Student: An aspartate sits between a lysine and a phenylalanine on the surface of our target, the bacterial UPF0231 protein SO_3983. What suits a site with such mixed chemistry?

The target sequence is: MEYEFRRNSLTGTFLASFSMDHEVLGQWFSEELGPELAKIQQVLDIIKEIQSGKRDSWRLIGKDFSLDLDEEQARIYANALGFEQDYELEEAMSLYDAESEAYCGLEDLEEALLSWYKFVQKGL

Our starting minibinder, 87 residues long, is: SAREEAERRVERLLDMVEELLEEVREIFAGPLTAETVREARRNLRYAKVLLKVLEKNPELREALTPELARRYGEAYEEYEAYKRILQ

Here is the predicted structure of the unmutated complex.
Amino acid sequence: MEYEFRRNSLTGTFLASFSMDHEVLGQWFSEELGPELAKIQQVLDIIKEIQSGKRDSWRLIGKDFSLDLDEEQARIYANALGFEQDYELEEAMSLYDAESEAYCGLEDLEEALLSWYKFVQKGL
Amino acid sequence: SAREEAERRVERLLDMVEELLEEVREIFAGPLTAETVREARRNLRYAKVLLKVLEKNPELREALTPELARRYGEAYEEYEAYKRILQ
């Protein structure tokens, strides 16, 4: 799992890009966490609780992307699209869902979050 | 006919894509904030999925009239331009 962080100079937003099979993590980092240091720390604290056995699992439902954590792994996924009323849109939703999730180990996610925290902190 | 039905599906998909891109265009005409940038990215994600339905469906591609093909090409180019701005 490889990643790159940058700041978009036009919009001023912080952006994360992840390698193949983990692209949705970039969207989750960029759009659900963003530059909110306290929110990044919250996820890091939850990972520690799961690793120490104080917690079995945790779920964070975002506006567009969500996170599931358990003792084995992290799952990041895109939420369902809002176009359920149209037959053509159901096909689109199926294509979107099939490509819109990623799994990684808790330690890999922790390392990426620490790197994101430092990156965002330096850019504030 | 099957072709006429496919043409209506393409027209409907392009109507939706064009509406999503109009909203992105309006966002760029106003102040850019973290929230409006998020909204633009969400619209582009939806537009990408709709364009992908056409890309992945030979029956819909075969139903492209010259006018629908022009609309598709213009929408795709606009989507790509906004994507580059927000990447």

Tutor: We can compare mutants with the current lead, initially that starting design. All structures and binding effects here come from computed models of the complex, not from measurements.

Student: What does K52R do in the binder's second helix?

Tutor: Predicted binding is about the same, so K52 stays. Either side chain forms a salt bridge with target E99, which suggests that both positive groups serve.

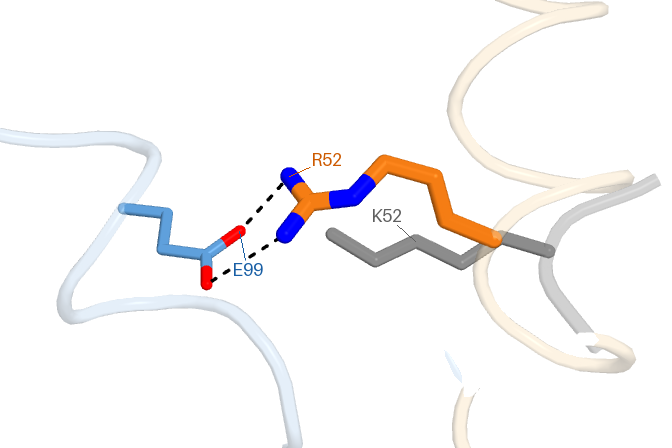
K52R beside target E99, with the old side chain gray, the new one orange and target residues blue. Throughout, dashed lines are the polar contacts of just the one model drawn; the text goes by what most predictions agree on, which may be fewer bonds.

Student: And R12A, in the first helix?

Tutor: That mutant is predicted to bind more weakly. Arginine pairs with target D86, which alanine cannot do. Losing that bridge may be the cause, but the mutant's placement is too uncertain to tell.

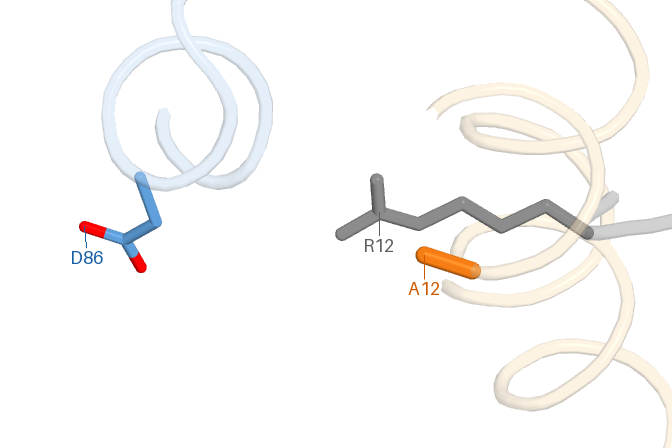
R12A with target D86.

Student: Back in the second helix, what about R45Q?

Tutor: It is predicted to bind more weakly. Binder R45 forms salt bridges with target E31 and D64 and rests against D64 and F65. Glutamine gives no reliable model, though it is shorter and lacks the charge those acids probably need.

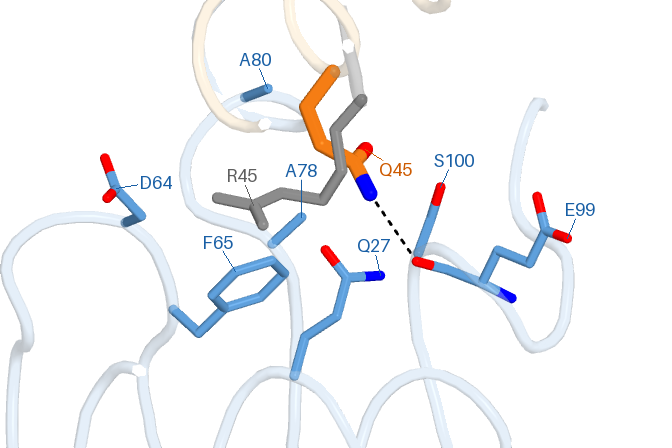
R45Q among target residues including Q27, D64, F65 and E99.

Student: What if the charge is reversed, with R45E?

Tutor: Again the design is predicted to bind more weakly, with no dependable geometry. Glutamate would bring negative charge toward target E31 and D64. Both substitutions remove the positive charge, the likeliest shared explanation.

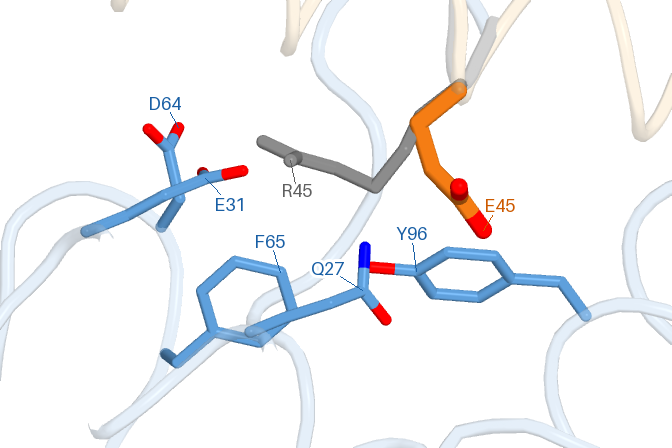
R45E with target Q27, E31, D64, F65 and Y96.

Student: How does R38K fare, earlier in that helix?

Tutor: It makes little difference to predicted binding. Arginine hydrogen-bonds to the backbone of target E31 and pairs with E32, while lying near the target's positive K63. Lysine only grazes E31, so those particular bonds seem dispensable. R38 stays.

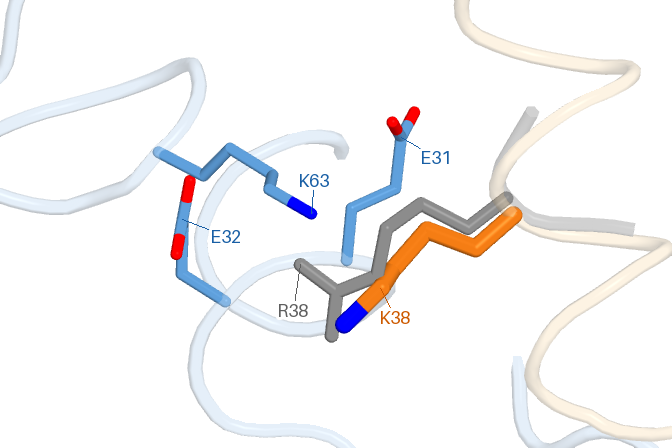
R38K near target E31, E32 and K63.

Student: One turn along, what happens with R42V?

Tutor: With valine, the design is predicted to bind more weakly. Arginine lies against target D64, and a short, nonpolar branch plausibly suits that acid less well. The model is too uncertain to show what valine touches.

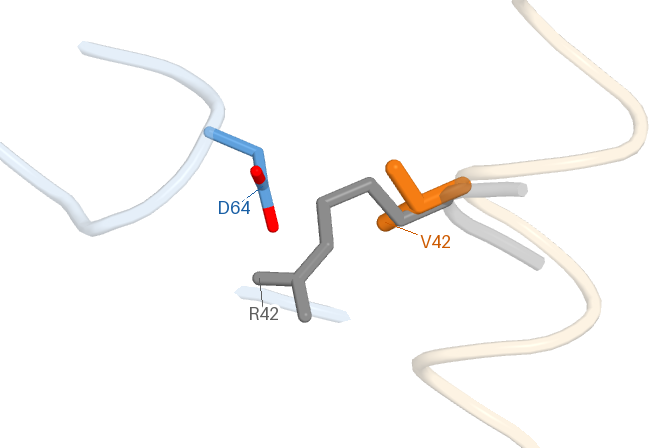
R42V beside target D64.

Student: Does Q87S, at the binder's tail, matter?

Tutor: Predicted binding hardly moves, and Q87 stays. Its backbone hydrogen-bonds to target R6 and N8, and serine retains the bond to N8. Contacts made through the backbone may leave the side chain free to vary.

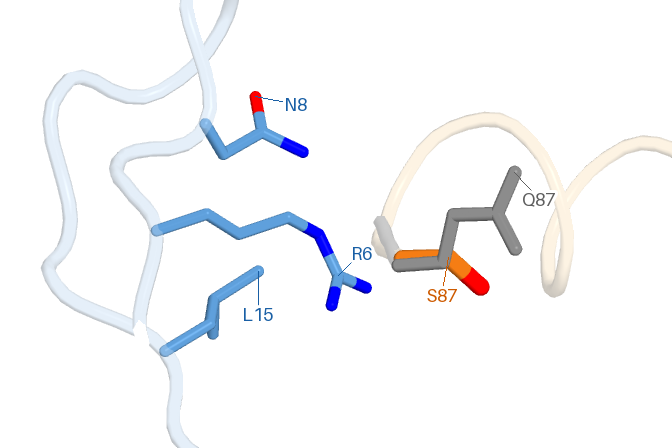
Q87S with target R6, N8 and L15.

Student: What about N57H, in a binder loop?

Tutor: The mutant is predicted to bind about as tightly, so it is not kept. Asparagine just brushes target E91, whereas histidine lies against it and forms a hydrogen bond. An added contact need not bring a gain.

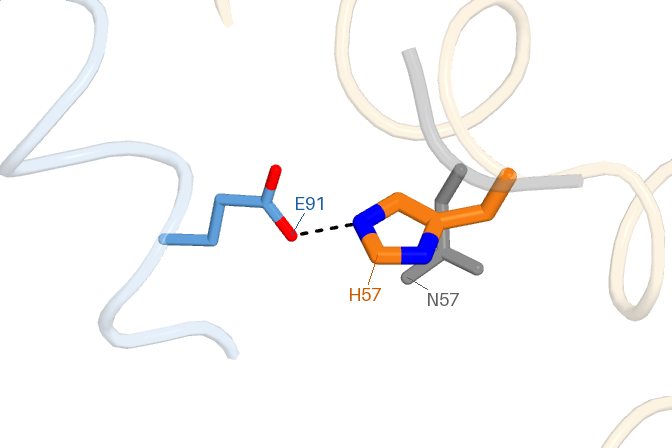
N57H beside target E91.

Student: And A34Q, near the start of the second helix?

Tutor: This one is predicted to bind more tightly and becomes the current lead. Alanine has no consistent partner, but glutamine hydrogen-bonds to the backbone of target S30 and rests on P35. Its reach may steady this end of the helix. Elsewhere, binder L32, R38 and I85 gain packing against target T11, E31 and L10, respectively.

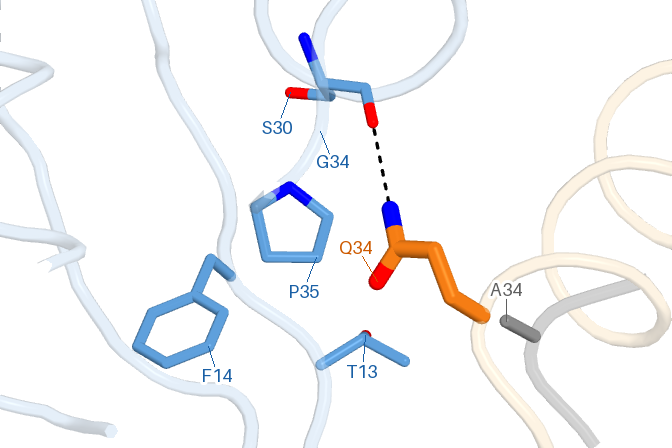
A34Q among target residues including S30, G34 and P35.

Student: With Q34 in place, what does Y46I do in the middle of that helix?

Tutor: It leaves predicted binding roughly level, and Y46 stays. Both side chains pack against target L81 and F83, so the aromatic ring appears unnecessary, although binder L50 loses its contact with F83.

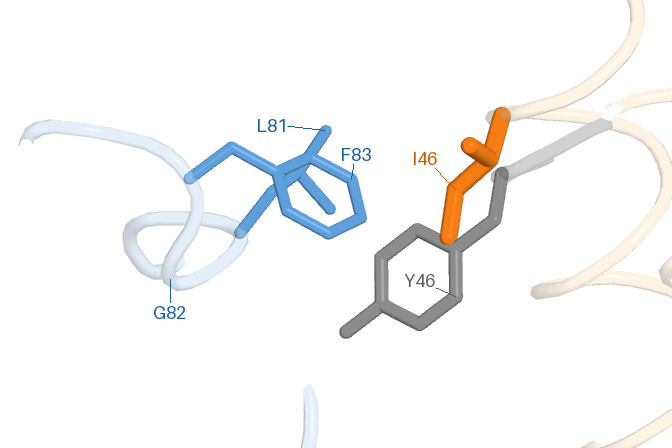
Y46I with target L81, G82 and F83.

Student: How about R38E?

Tutor: It is predicted to bind far more weakly. In the current lead, R38 lies against target E31 and K63 and pairs with D64, while glutamate merely skims S30 and E31. Binder E35 also loses its bridge to target K63, binder Q34 its bond to S30, and binder L32 its contact with T11. Since lysine is tolerated, negative charge near the target's acids is the likely problem.

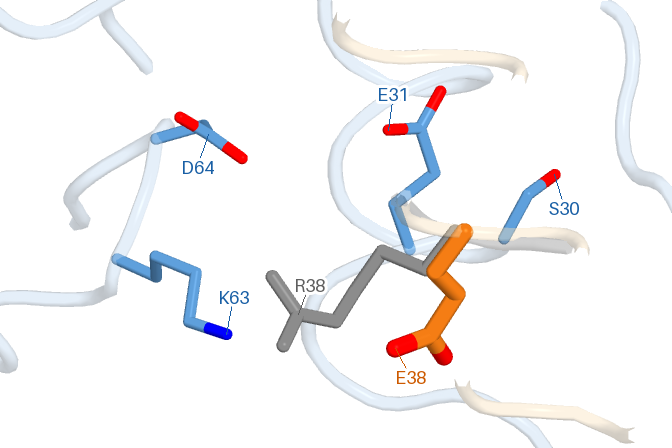
R38E with target S30, E31, K63 and D64.

Student: What comes of K48M, also in the second helix?

Tutor: No real change in binding is predicted, so K48 remains. Neither residue holds a steady contact with the target. A salt bridge appears between binder R9 and target E91, without evident benefit.

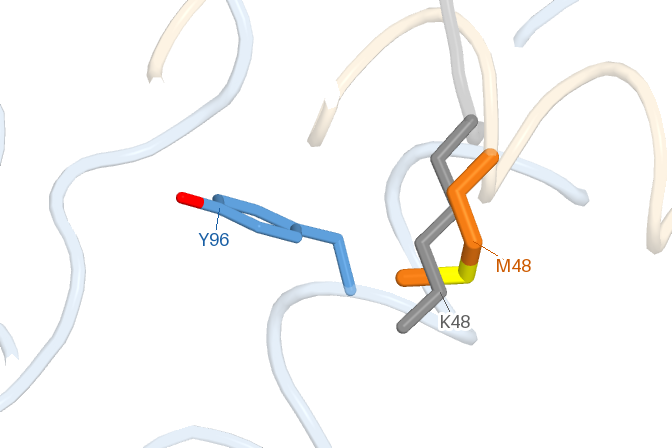
K48M near target Y96.

Student: Returning to the loop, what about N57K?

Tutor: It is predicted to bind much like the current lead and is not adopted. Asparagine has no stable contact here, while lysine packs and forms a salt bridge with target E91. That may be offset by binder R42 losing its bridge to target D64 and binder I85 leaving target L10.

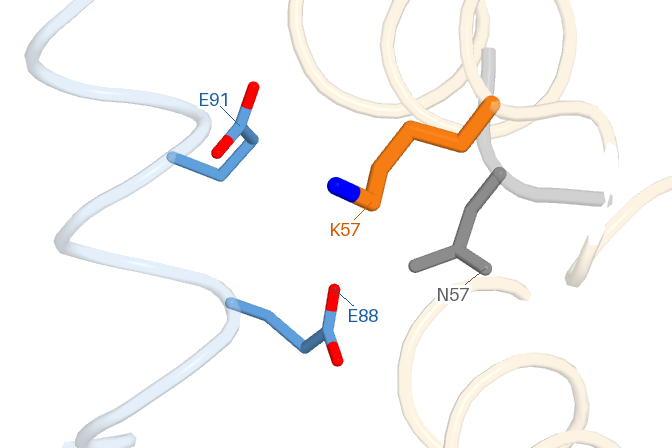
N57K with target E88 and E91.

Student: What does an aromatic ring do in R42Y?

Tutor: That design is predicted to bind far more weakly. Arginine's packing and salt bridge with target D64 give way to tyrosine touching target L81 and hydrogen-bonding to the G82 backbone. Binder R38 and L50 lose packing too. Together with valine, this suggests that the position needs a positive partner for D64.

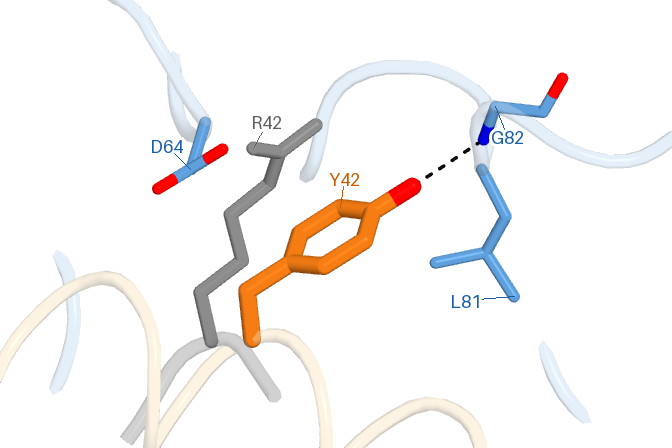
R42Y with target D64, L81 and G82.

Student: And Y46K?

Tutor: With lysine, the design is predicted to bind more tightly, making it the current lead. Lysine preserves the packing against target L81 and F83 and adds a hydrogen bond to the G82 backbone. Its carbon chain can act as a hydrophobic surface while its tip donates the bond. Neither tyrosine nor isoleucine makes that bond here, which may explain the gain.

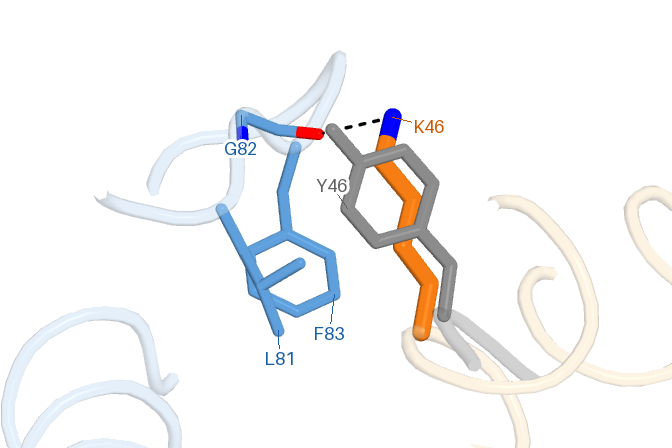
Y46K beside target L81, G82 and F83.

Student: How does R38E behave on this background?

Tutor: It is predicted to bind more weakly here too, so R38 stays. Arginine's contact with target K63 is replaced by glutamate lying against target E31. Binder E35 again loses its bridge to K63, and binder R45 comes off target Y96. Repulsion between acids remains a reasonable reading.

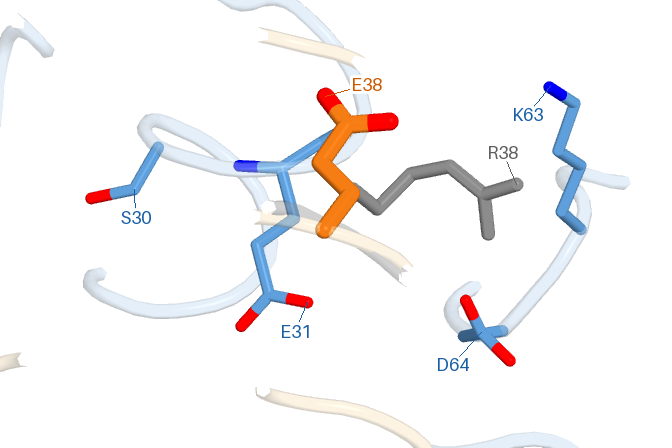
R38E near target S30, E31, K63 and D64.

Student: What about L32F, in the loop before the second helix?

Tutor: The mutant is predicted to bind more tightly and takes over as the current lead. Leucine contacts target T11, whereas phenylalanine spans both L10 and T11. The broader ring probably buries more of that target loop's nonpolar surface.

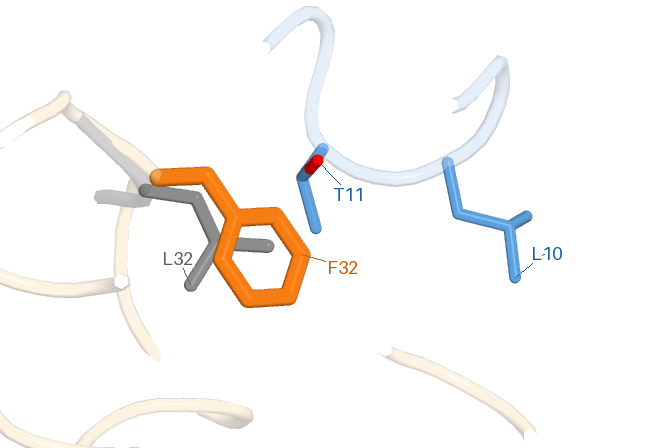
L32F with target L10 and T11.

Student: What is the effect of V49I, in the second helix?

Tutor: With isoleucine, it is predicted to bind more weakly, so V49 stays. Valine nestles among target L81, A92 and Y96. Isoleucine keeps the latter two but loses L81, and binder R45 loses its packing against Y96. The space may be too snug for an extra carbon.

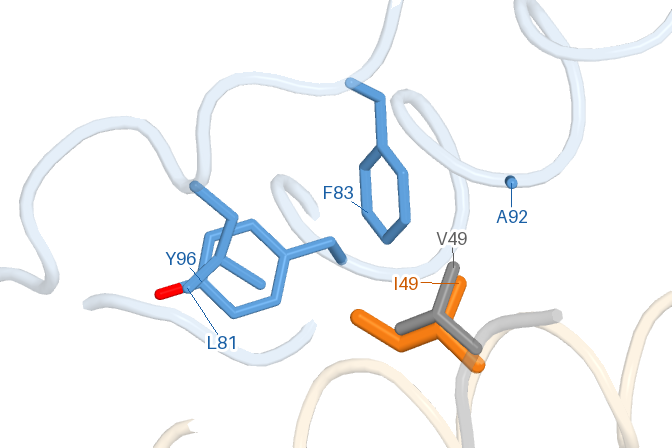
V49I among target L81, F83, A92 and Y96.

Student: And Q34S?

Tutor: This mutant is predicted to bind more weakly, and Q34 is retained. Glutamine's bond to the target S30 backbone and its contact with P35 both disappear, presumably because serine is too short, like alanine. Binder R38 gains polar contacts with target E31 and E32, but binder R38, R42 and R45 each lose some packing.

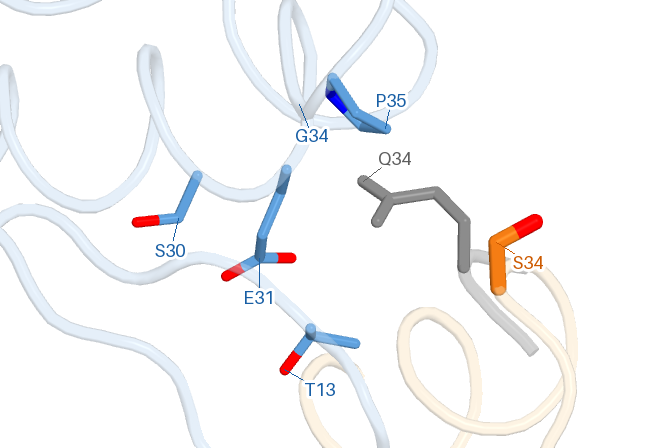
Q34S with target residues including S30, E31 and P35.

Student: Which design ranks highest overall?

Tutor: The one combining L32F, A34Q and Y46K. It is predicted to bind far more tightly than the start, and its interface is modelled with confidence.

Its sequence is: SAREEAERRVERLLDMVEELLEEVREIFAGPFTQETVREARRNLRKAKVLLKVLEKNPELREALTPELARRYGEAYEEYEAYKRILQ

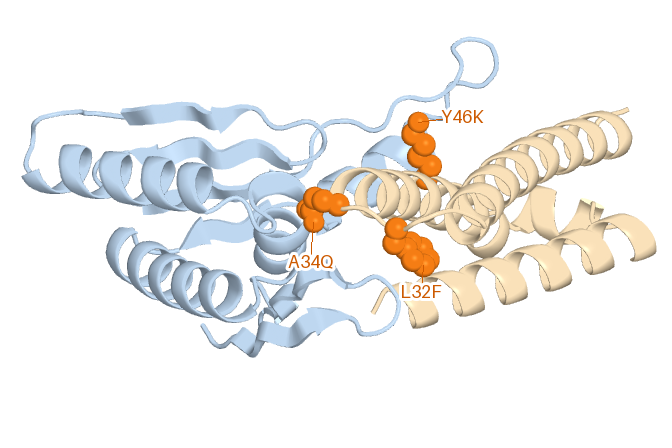
The whole final complex, with the target pale blue, the binder pale orange and the side chains changed by L32F, A34Q and Y46K as orange spheres.

Student: So what does this target want from a binder?

Tutor: The predictions favor a second helix that presents arginines to the target's acids: R42 to D64, and R45 to E31 and D64. Binder position 38 does best with a positive side chain, and R12 is worth keeping, though in the final model it lies against target Y87.

Around that charged center, they favor side chains long enough to hydrogen-bond to the target's backbone, with Q34 reaching S30 and K46 reaching G82. Nonpolar size should match the spot: a broad F32 over target L10 and T11, but a compact V49 among target L81, A92 and Y96.

Binder positions 48, 52, 57 and 87 appear indifferent to the mutations tried. The predictions argue against glutamate at 38 or 45, uncharged replacements at 12, 42 or 45, a short side chain at 34, and extra bulk at 49.